Exploring a minibinder for the PTS system cellobiose-specific IIA component

The binder covers two helical stretches of its target, the PTS system cellobiose-specific IIA component, and the loop between them. This surface mixes nonpolar side chains with polar and charged groups.

Target sequence: MTDFNEWEQTLFQLILHAGSARSFAKEAAEYAENYQWEDAEKSLQQANDEQTQAHKINTSIITKAARGEDVPFSVLLVHSLDLLMLAWAEIDNTEQVIRMNKRIETLEKEVAKCQNQQSKK

Starting binder, 89 residues: SSLSPEERRRARRAIRELRELFVRYADADDAGDSKAAAKAFREIAEALERADPEVVARYLEESGDPSDANFYYLIILFVVGRELIRASQ

The predicted pose of the binder on its target:
Amino acid sequence: MTDFNEWEQTLFQLILHAGSARSFAKEAAEYAENYQWEDAEKSLQQANDEQTQAHKINTSIITKAARGEDVPFSVLLVHSLDLLMLAWAEIDNTEQVIRMNKRIETLEKEVAKCQNQQSKK
Amino acid sequence: SSLSPEERRRARRAIRELRELFVRYADADDAGDSKAAAKAFREIAEALERADPEVVARYLEESGDPSDANFYYLIILFVVGRELIRASQ
């Protein structure tokens, strides 16, 4: 019973960290869409920190299995791994959103410069 | 039909190799050695590609050992998940 409770808590911690990583990644993307770069980078760092914690739990689980320890294969385990993979994908997507919006902001500034130069003529 | 002795030996070796490679990956990752971790990850992926999945699956069914089966499926999820994310970029 105690071992099952510890196992369940381990999976809940993985889910918590993966869920937090996803939430911070969404925040970072929202900041990037508004060109709030300091806030975007801060939220992205928080997402990566949470993902690192989730990743460490996942690798600890697989290491136990690699050493022959009993690791129950359950619906809860599969769900926690799904959320971890979704967190990886969302962080990667957020990094792309940041890169795209930096280019958009730069282009908007260049268009504004061109329009200003045209109006002086 | 049942596995040949050679097929059984190959499956056992593949699982043992994957266990050793993953421990190496985890140790490198814990140490922050990104180069060693990346090398170990690539070796895991290559070992999975060399293993005949049908033969490994039959070996796991034949043995009835959930420890080997659970490990094998966990490492597949670990590798495939990361490869799918990388391919979507």

The binder meets this surface mainly through its helices 1 and 4. Each trial mutates the current lead, the best binder so far, beginning with the starting design. All structures and binding changes here are computed, not measured in a laboratory.

Problem: Binder F22, in helix 1, rests against target T59, I62 and T63, while binder F71, in helix 4, covers target I62, A65 and A66. How should F22A with F71L rank against the starting design?

Solution: Far below it in predicted binding. The variant cannot be placed reliably on the target. Removing both rings probably hollows out the packing around target I62, though neither mutation is tested alone.

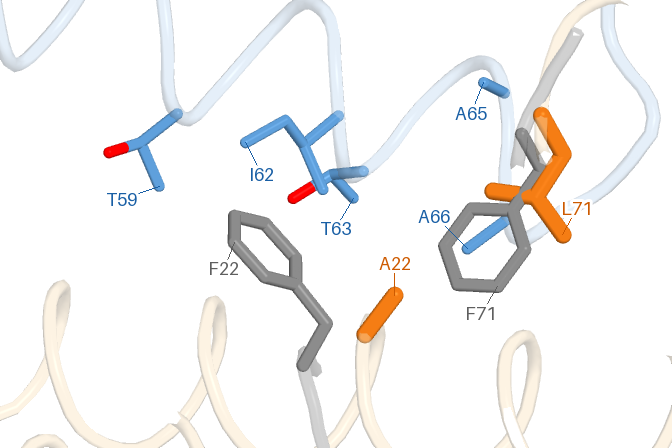
F22A and F71L beside target T59, I62, T63, A65 and A66, with old side chains gray, new ones orange and target residues blue. Only one of the repeated predictions is pictured each time, with dashes for its possible hydrogen bonds; the text goes by what most predictions agree on, which may be fewer bonds.

Problem: Binder A47, in helix 2, has no consistent target contact, and binder S67, in helix 4, grazes target A65 and G68. Is there any binding penalty from A47V with S67N?

Solution: None; the prediction is a bonus, and both mutations enter the current lead. Binder N67 hydrogen-bonds to the backbone of target G68, while binder V47 still lacks a partner. Asparagine may reach the loop better than serine, but an indirect effect of valine remains possible.

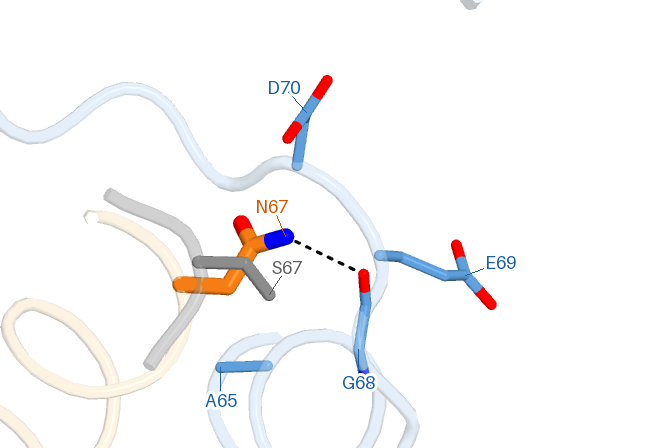
S67N near target A65, G68, E69 and D70.

Problem: Binder D29, in helix 1, hydrogen-bonds to target H55, and binder F78, in helix 4, leans on target I62. How do D29E and F78K change binding?

Solution: They erode predicted binding. Glutamate keeps the histidine bond, and lysine still touches target I62 while hydrogen-bonding to target N58. That added bond may not repay the cost of replacing a ring with a charge beside a nonpolar residue.

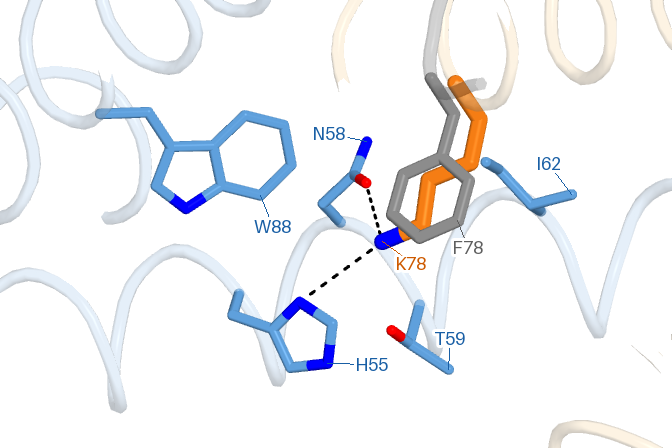
F78K among target H55, N58, T59, I62 and W88.

Problem: Binder R19, in helix 1, lies against target A66 and hydrogen-bonds to the backbone of target A65 and A66. The binder's terminal Q89 brushes target D92. Where does R19I with Q89V rank?

Solution: Below the current lead in predicted binding. Isoleucine touches target A66 without the hydrogen bonds, and valine finds no lasting contact. A long, positive side chain may suit position 19 better, since it faces a helix end where backbone carbonyls are typically exposed.

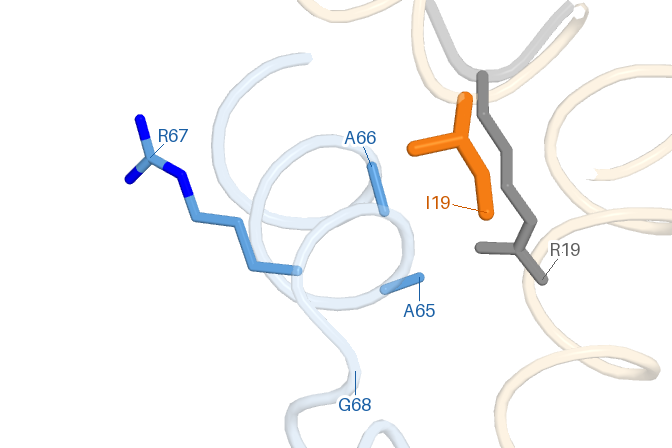
R19I beside target A65, A66, R67 and G68.

Problem: In helix 4, binder L74 meets target F73 and L77, and binder I85 meets target W88. Do L74R and I85K carry a binding penalty?

Solution: Yes, a large predicted one, and no dependable arrangement of the complex emerges. Both mutations put charge against nonpolar surface, where shedding water is probably too costly.

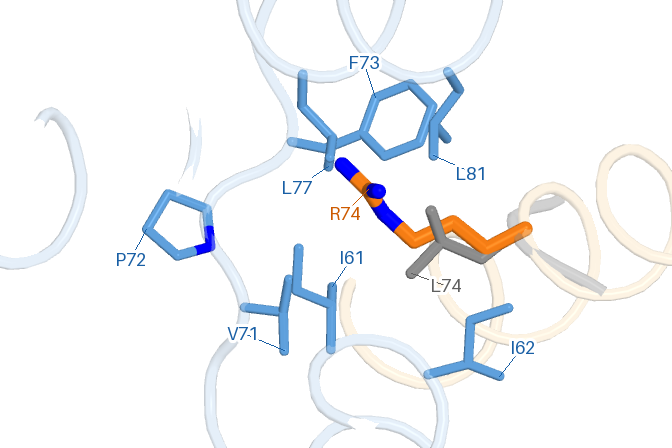
L74R laid onto the earlier design's pose, near target I61, I62, F73, L77 and L81.

Problem: Binder D30, in helix 1, has no regular partner on the target, and binder R82, in helix 4, skims target W88. What do D30N and R82L do to binding?

Solution: They leave predicted binding about as it is, and neither is kept. Asparagine stays out of the interface, while leucine settles against target W88. The added contact brings no evident benefit.

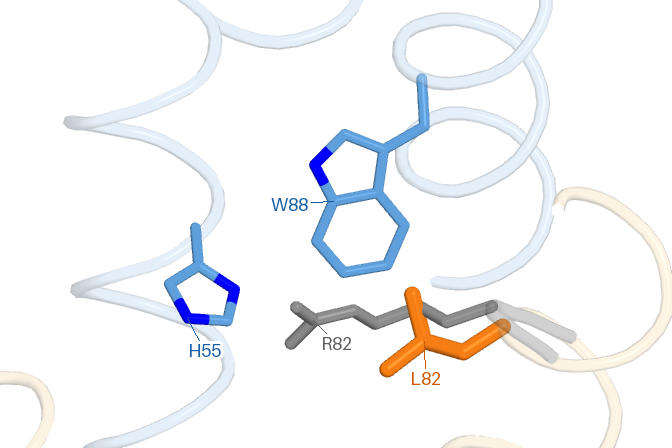
R82L with target H55 and W88.

Problem: Binder F71 covers target I62, A65 and A66, and binder L74 touches target F73 and L77. How does F71Y with L74F rank against the current lead?

Solution: Far below it in predicted binding, with no trustworthy placement on the target. Both side chains grow, so a snug patch may have no room for the added hydroxyl, the added ring, or both.

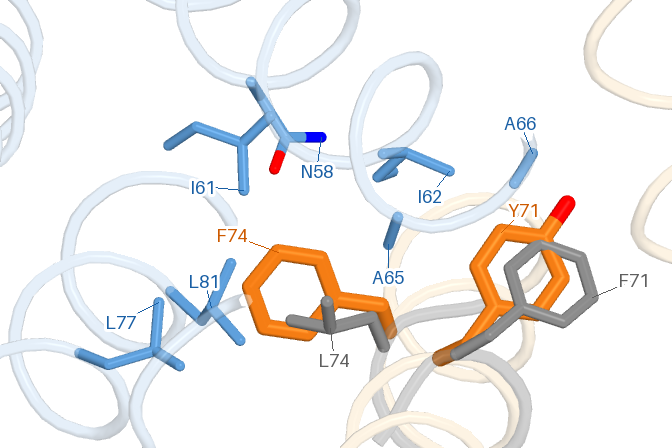
L74F and F71Y among target I61, I62, A65, A66, L77 and L81.

Problem: Binder V23, in helix 1, lightly touches target A66 and R67, and binder N67 bonds to the backbone of target G68. Any binding penalty from V23Y with N67R?

Solution: Yes, a penalty is predicted. Tyrosine contacts both of valine's neighbors and bonds to the backbone of target A66. Arginine keeps the bond to target G68 and extends along target E69 and D70. Binder R19 loses its bond to target A65, but the otherwise richer contacts do not explain the decline.

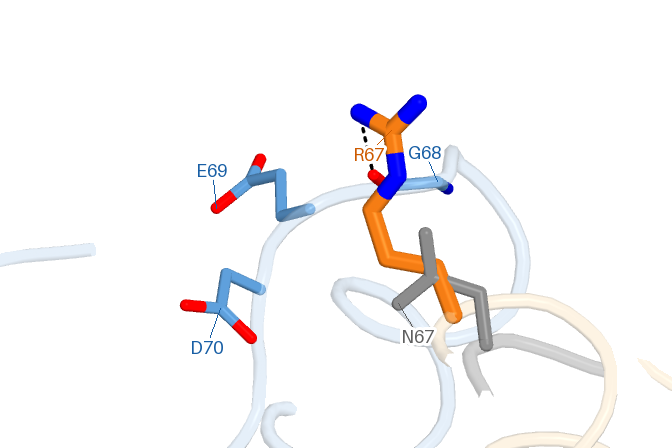
N67R alongside target G68, E69 and D70.

Problem: Binder R19 bonds to the backbone of target A65 and A66, and binder L77, in helix 4, rests on target L81. How do R19K and L77R change binding?

Solution: They boost predicted binding, and both join the current lead. Lysine touches target A66 without the backbone bonds. Binder R77 stays against target L81, hydrogen-bonds to its backbone and forms a salt bridge with target D82, while binder L74 picks up target I61 and I62. Arginine plausibly suits this spot because its stem packs while its tip pairs with the acid, though the two mutations cannot be separated.

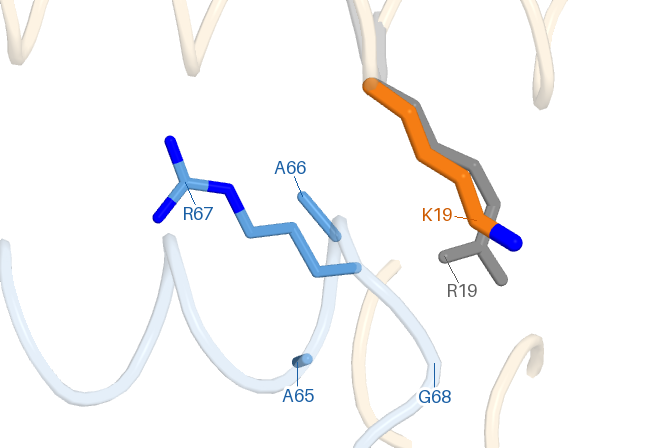
R19K next to target A65, A66, R67 and G68.

Problem: Binder R77 engages target L81 and D82, and binder G81, a turn further along helix 4, grazes target M85. Where does R77L with G81M rank?

Solution: Below the current lead in modelled binding. Methionine reaches target L84, M85 and W88, but leucine keeps only the packing against target L81, and binder L74 slips off target I61 and I62. Losing the salt bridge and hydrogen bond may outweigh the new nonpolar contact.

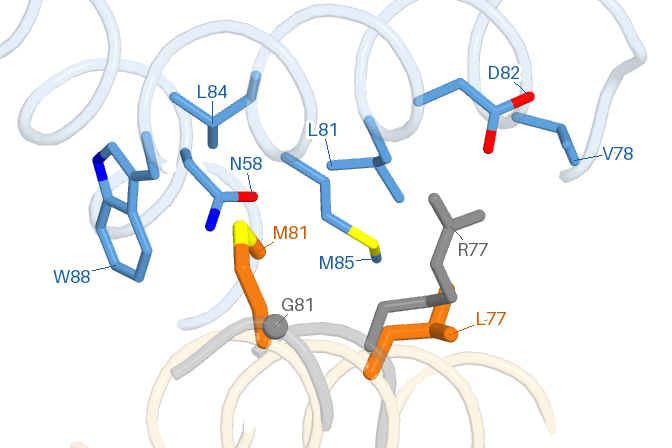
R77L and G81M facing target L81, D82, L84, M85 and W88.

Problem: Binder L74 sits among target I61, I62 and L77, and binder I85 spans target W88, A89 and D92. Is there a binding penalty from L74I with I85V?

Solution: Yes, the prediction shows one. Isoleucine trades target I61 for target L81, and the shorter valine retains only target W88. Both remain nonpolar, which suggests that shape and reach also matter at one or both sites.

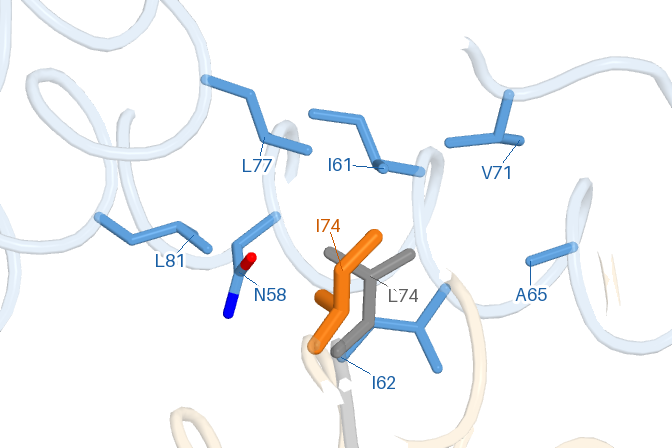
L74I amid target I61, I62, L77 and L81.

Problem: Binder F78 leans on target I62, and binder I85 lies against target W88, A89 and D92. What do F78L and I85E do to binding?

Solution: They erode it in the prediction. Leucine still meets target I62, but glutamate hardly reaches target W88. Binder Y25 and R82 also lose their packing against target H55 and W88, respectively. A smaller residue at 78 and an acid near target D92 are both plausible causes.

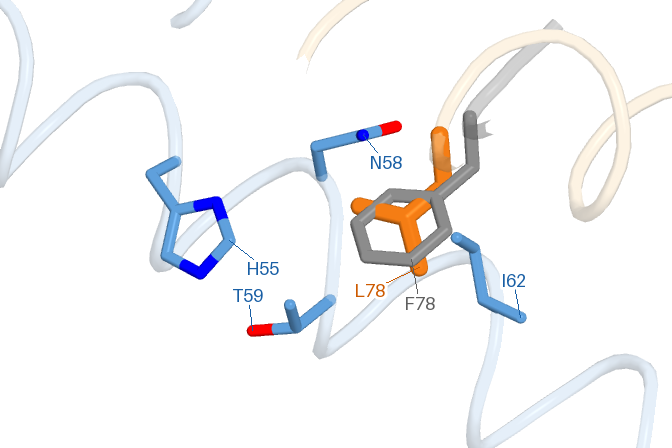
F78L beside target H55, N58, T59 and I62.

Problem: Binder F71 rests on target I62, A65 and A66, and binder I85 on target W88, A89 and D92. How should F71Y with I85K rank?

Solution: Far below the current lead in predicted binding. Tyrosine keeps the ring's partners, while lysine keeps only target W88. Binder N67 loses its bond to target G68, and binder L74 leaves target I62. Polar groups seem poorly suited to these nonpolar sites, although each mutation's share is unknown.

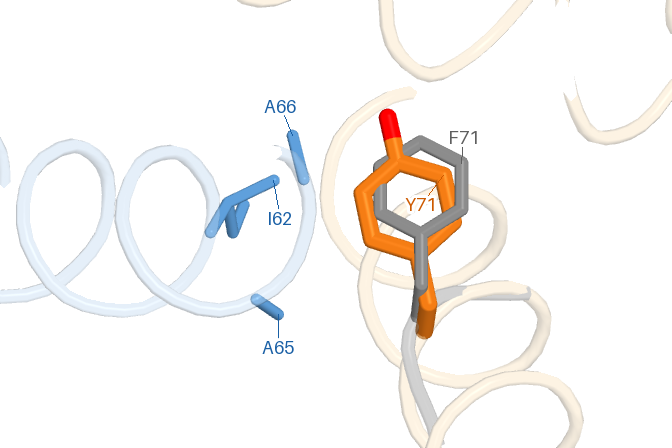
F71Y against target I62, A65 and A66.

Problem: Binder F22 contacts target T59, I62 and T63, and binder R77 holds target L81 and D82. Do F22L and R77Y bring a binding penalty?

Solution: Yes, a large one is predicted. Leucine no longer reaches target T59. Tyrosine lies against target L81 and M85 and hydrogen-bonds to target D82, but being neutral, it forms no salt bridge. The missing charge, the missing ring at 22, or both may be responsible.

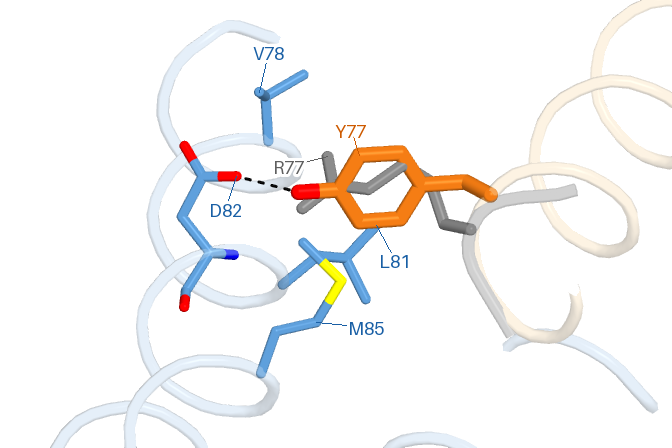
R77Y near target V78, L81, D82 and M85.

Problem: Binder R82 now lies along target W88, and binder Q89 hydrogen-bonds to target D92. How do R82V and Q89K affect binding?

Solution: They leave predicted binding roughly unchanged, and the current lead stays. Valine only brushes target W88, and lysine finds no stable partner despite the nearby acid. The original contacts therefore appear to contribute little.

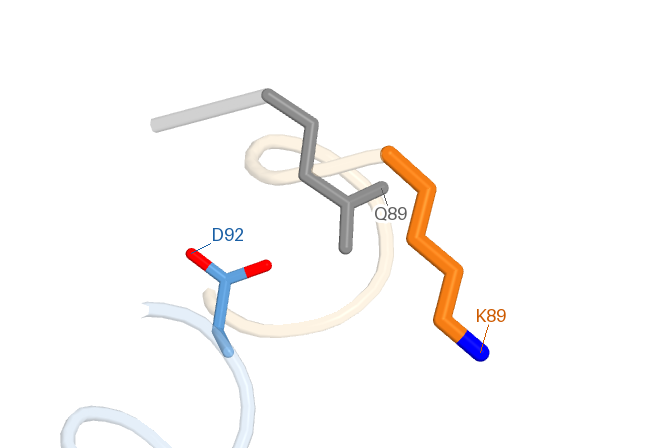
Q89K with target D92.

Problem: Binder D29 hydrogen-bonds to target H55, and binder F78 touches target I62. Where does D29S with F78W rank?

Solution: Below the current lead in computed binding. Serine has no lasting contact, and binder Y25 stops packing against target H55. Tryptophan keeps target I62, while contacts around target W88 rearrange. A looser hold on the histidine or crowding by the larger ring could account for the drop.

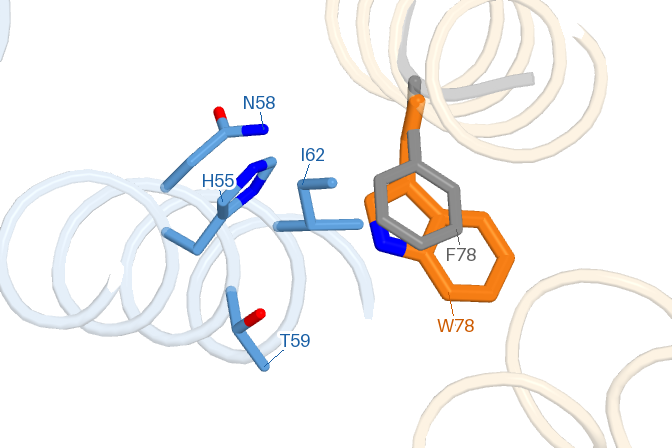
F78W near target H55, N58, T59 and I62.

Problem: Binder F71 and F78 both press on target I62, with F71 also covering target A65 and A66. Any binding penalty from F71N with F78L?

Solution: Yes, a large predicted penalty, and the binder's position becomes uncertain. A small, polar asparagine probably cannot replace the ring's broad nonpolar face, and leucine may thin the same cluster further.

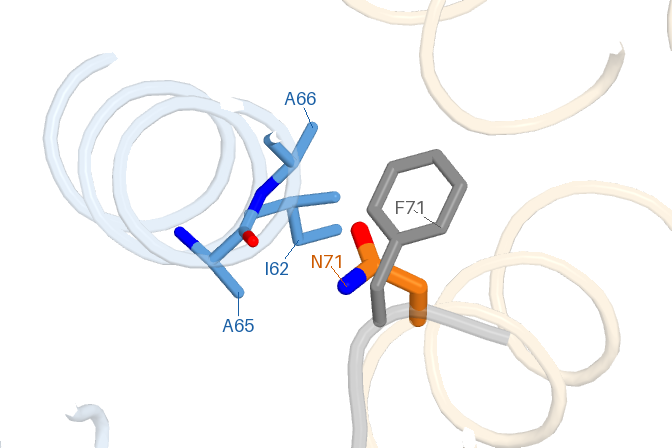
F71N beside target I62, A65 and A66.

Problem: Binder V23 skims target A66 and R67, and binder G81 makes slight contact with target M85. How do V23L and G81D change binding?

Solution: They boost predicted binding, and both are kept. Leucine settles against target T63, A66 and R67, and aspartate against target M85. Binder Y73 gains target V78, and binder I85 regains target M85. Both longer side chains may fill gaps, though the contacts reveal no role for aspartate's charge.

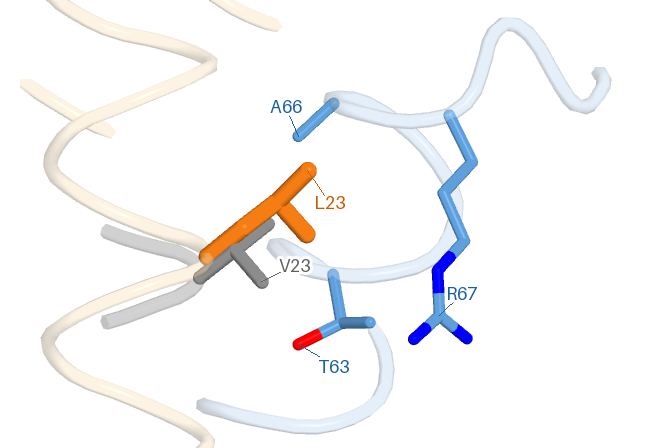
V23L next to target T63, A66 and R67.

This last variant is the best overall. It carries R19K, V23L, A47V, S67N, L77R and G81D, ranks far above the start in predicted binding, and has a confidently modelled interface.

Final binder: SSLSPEERRRARRAIRELKELFLRYADADDAGDSKAAAKAFREIAEVLERADPEVVARYLEESGDPNDANFYYLIIRFVVDRELIRASQ

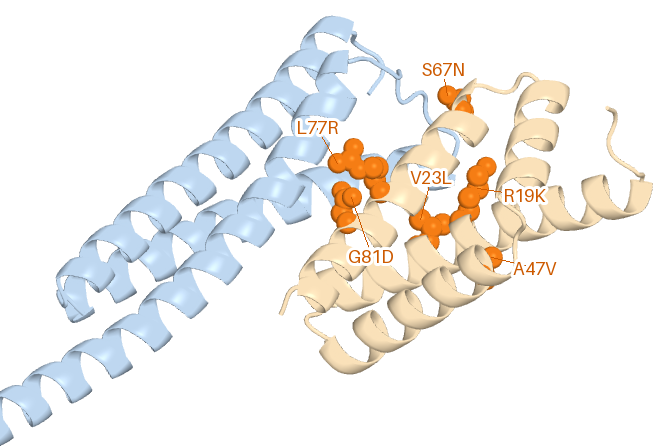
The whole final complex, with the target pale blue, the binder pale orange and side chains that differ from the start as orange spheres.

What does this target want from a binder? Because the mutations come in pairs, each position's role is an inference. The predictions favor a closely fitted nonpolar cluster around target I62, with phenylalanines at binder positions 22, 71 and 78 and leucine at 74. They also favor binder R77 reaching target D82, binder I85 against target W88, and binder L23 beside target T63, A66 and R67. Around these, the favored binder has a long, positive residue at 19, aspartate at 29 for target H55, asparagine at 67 and aspartate at 81, while positions 82 and 89 look tolerant. The predictions advise against shrinking or enlarging the central cluster, putting polar groups into it, placing a charge at 85, or giving up the salt bridge at 77 for extra contact area.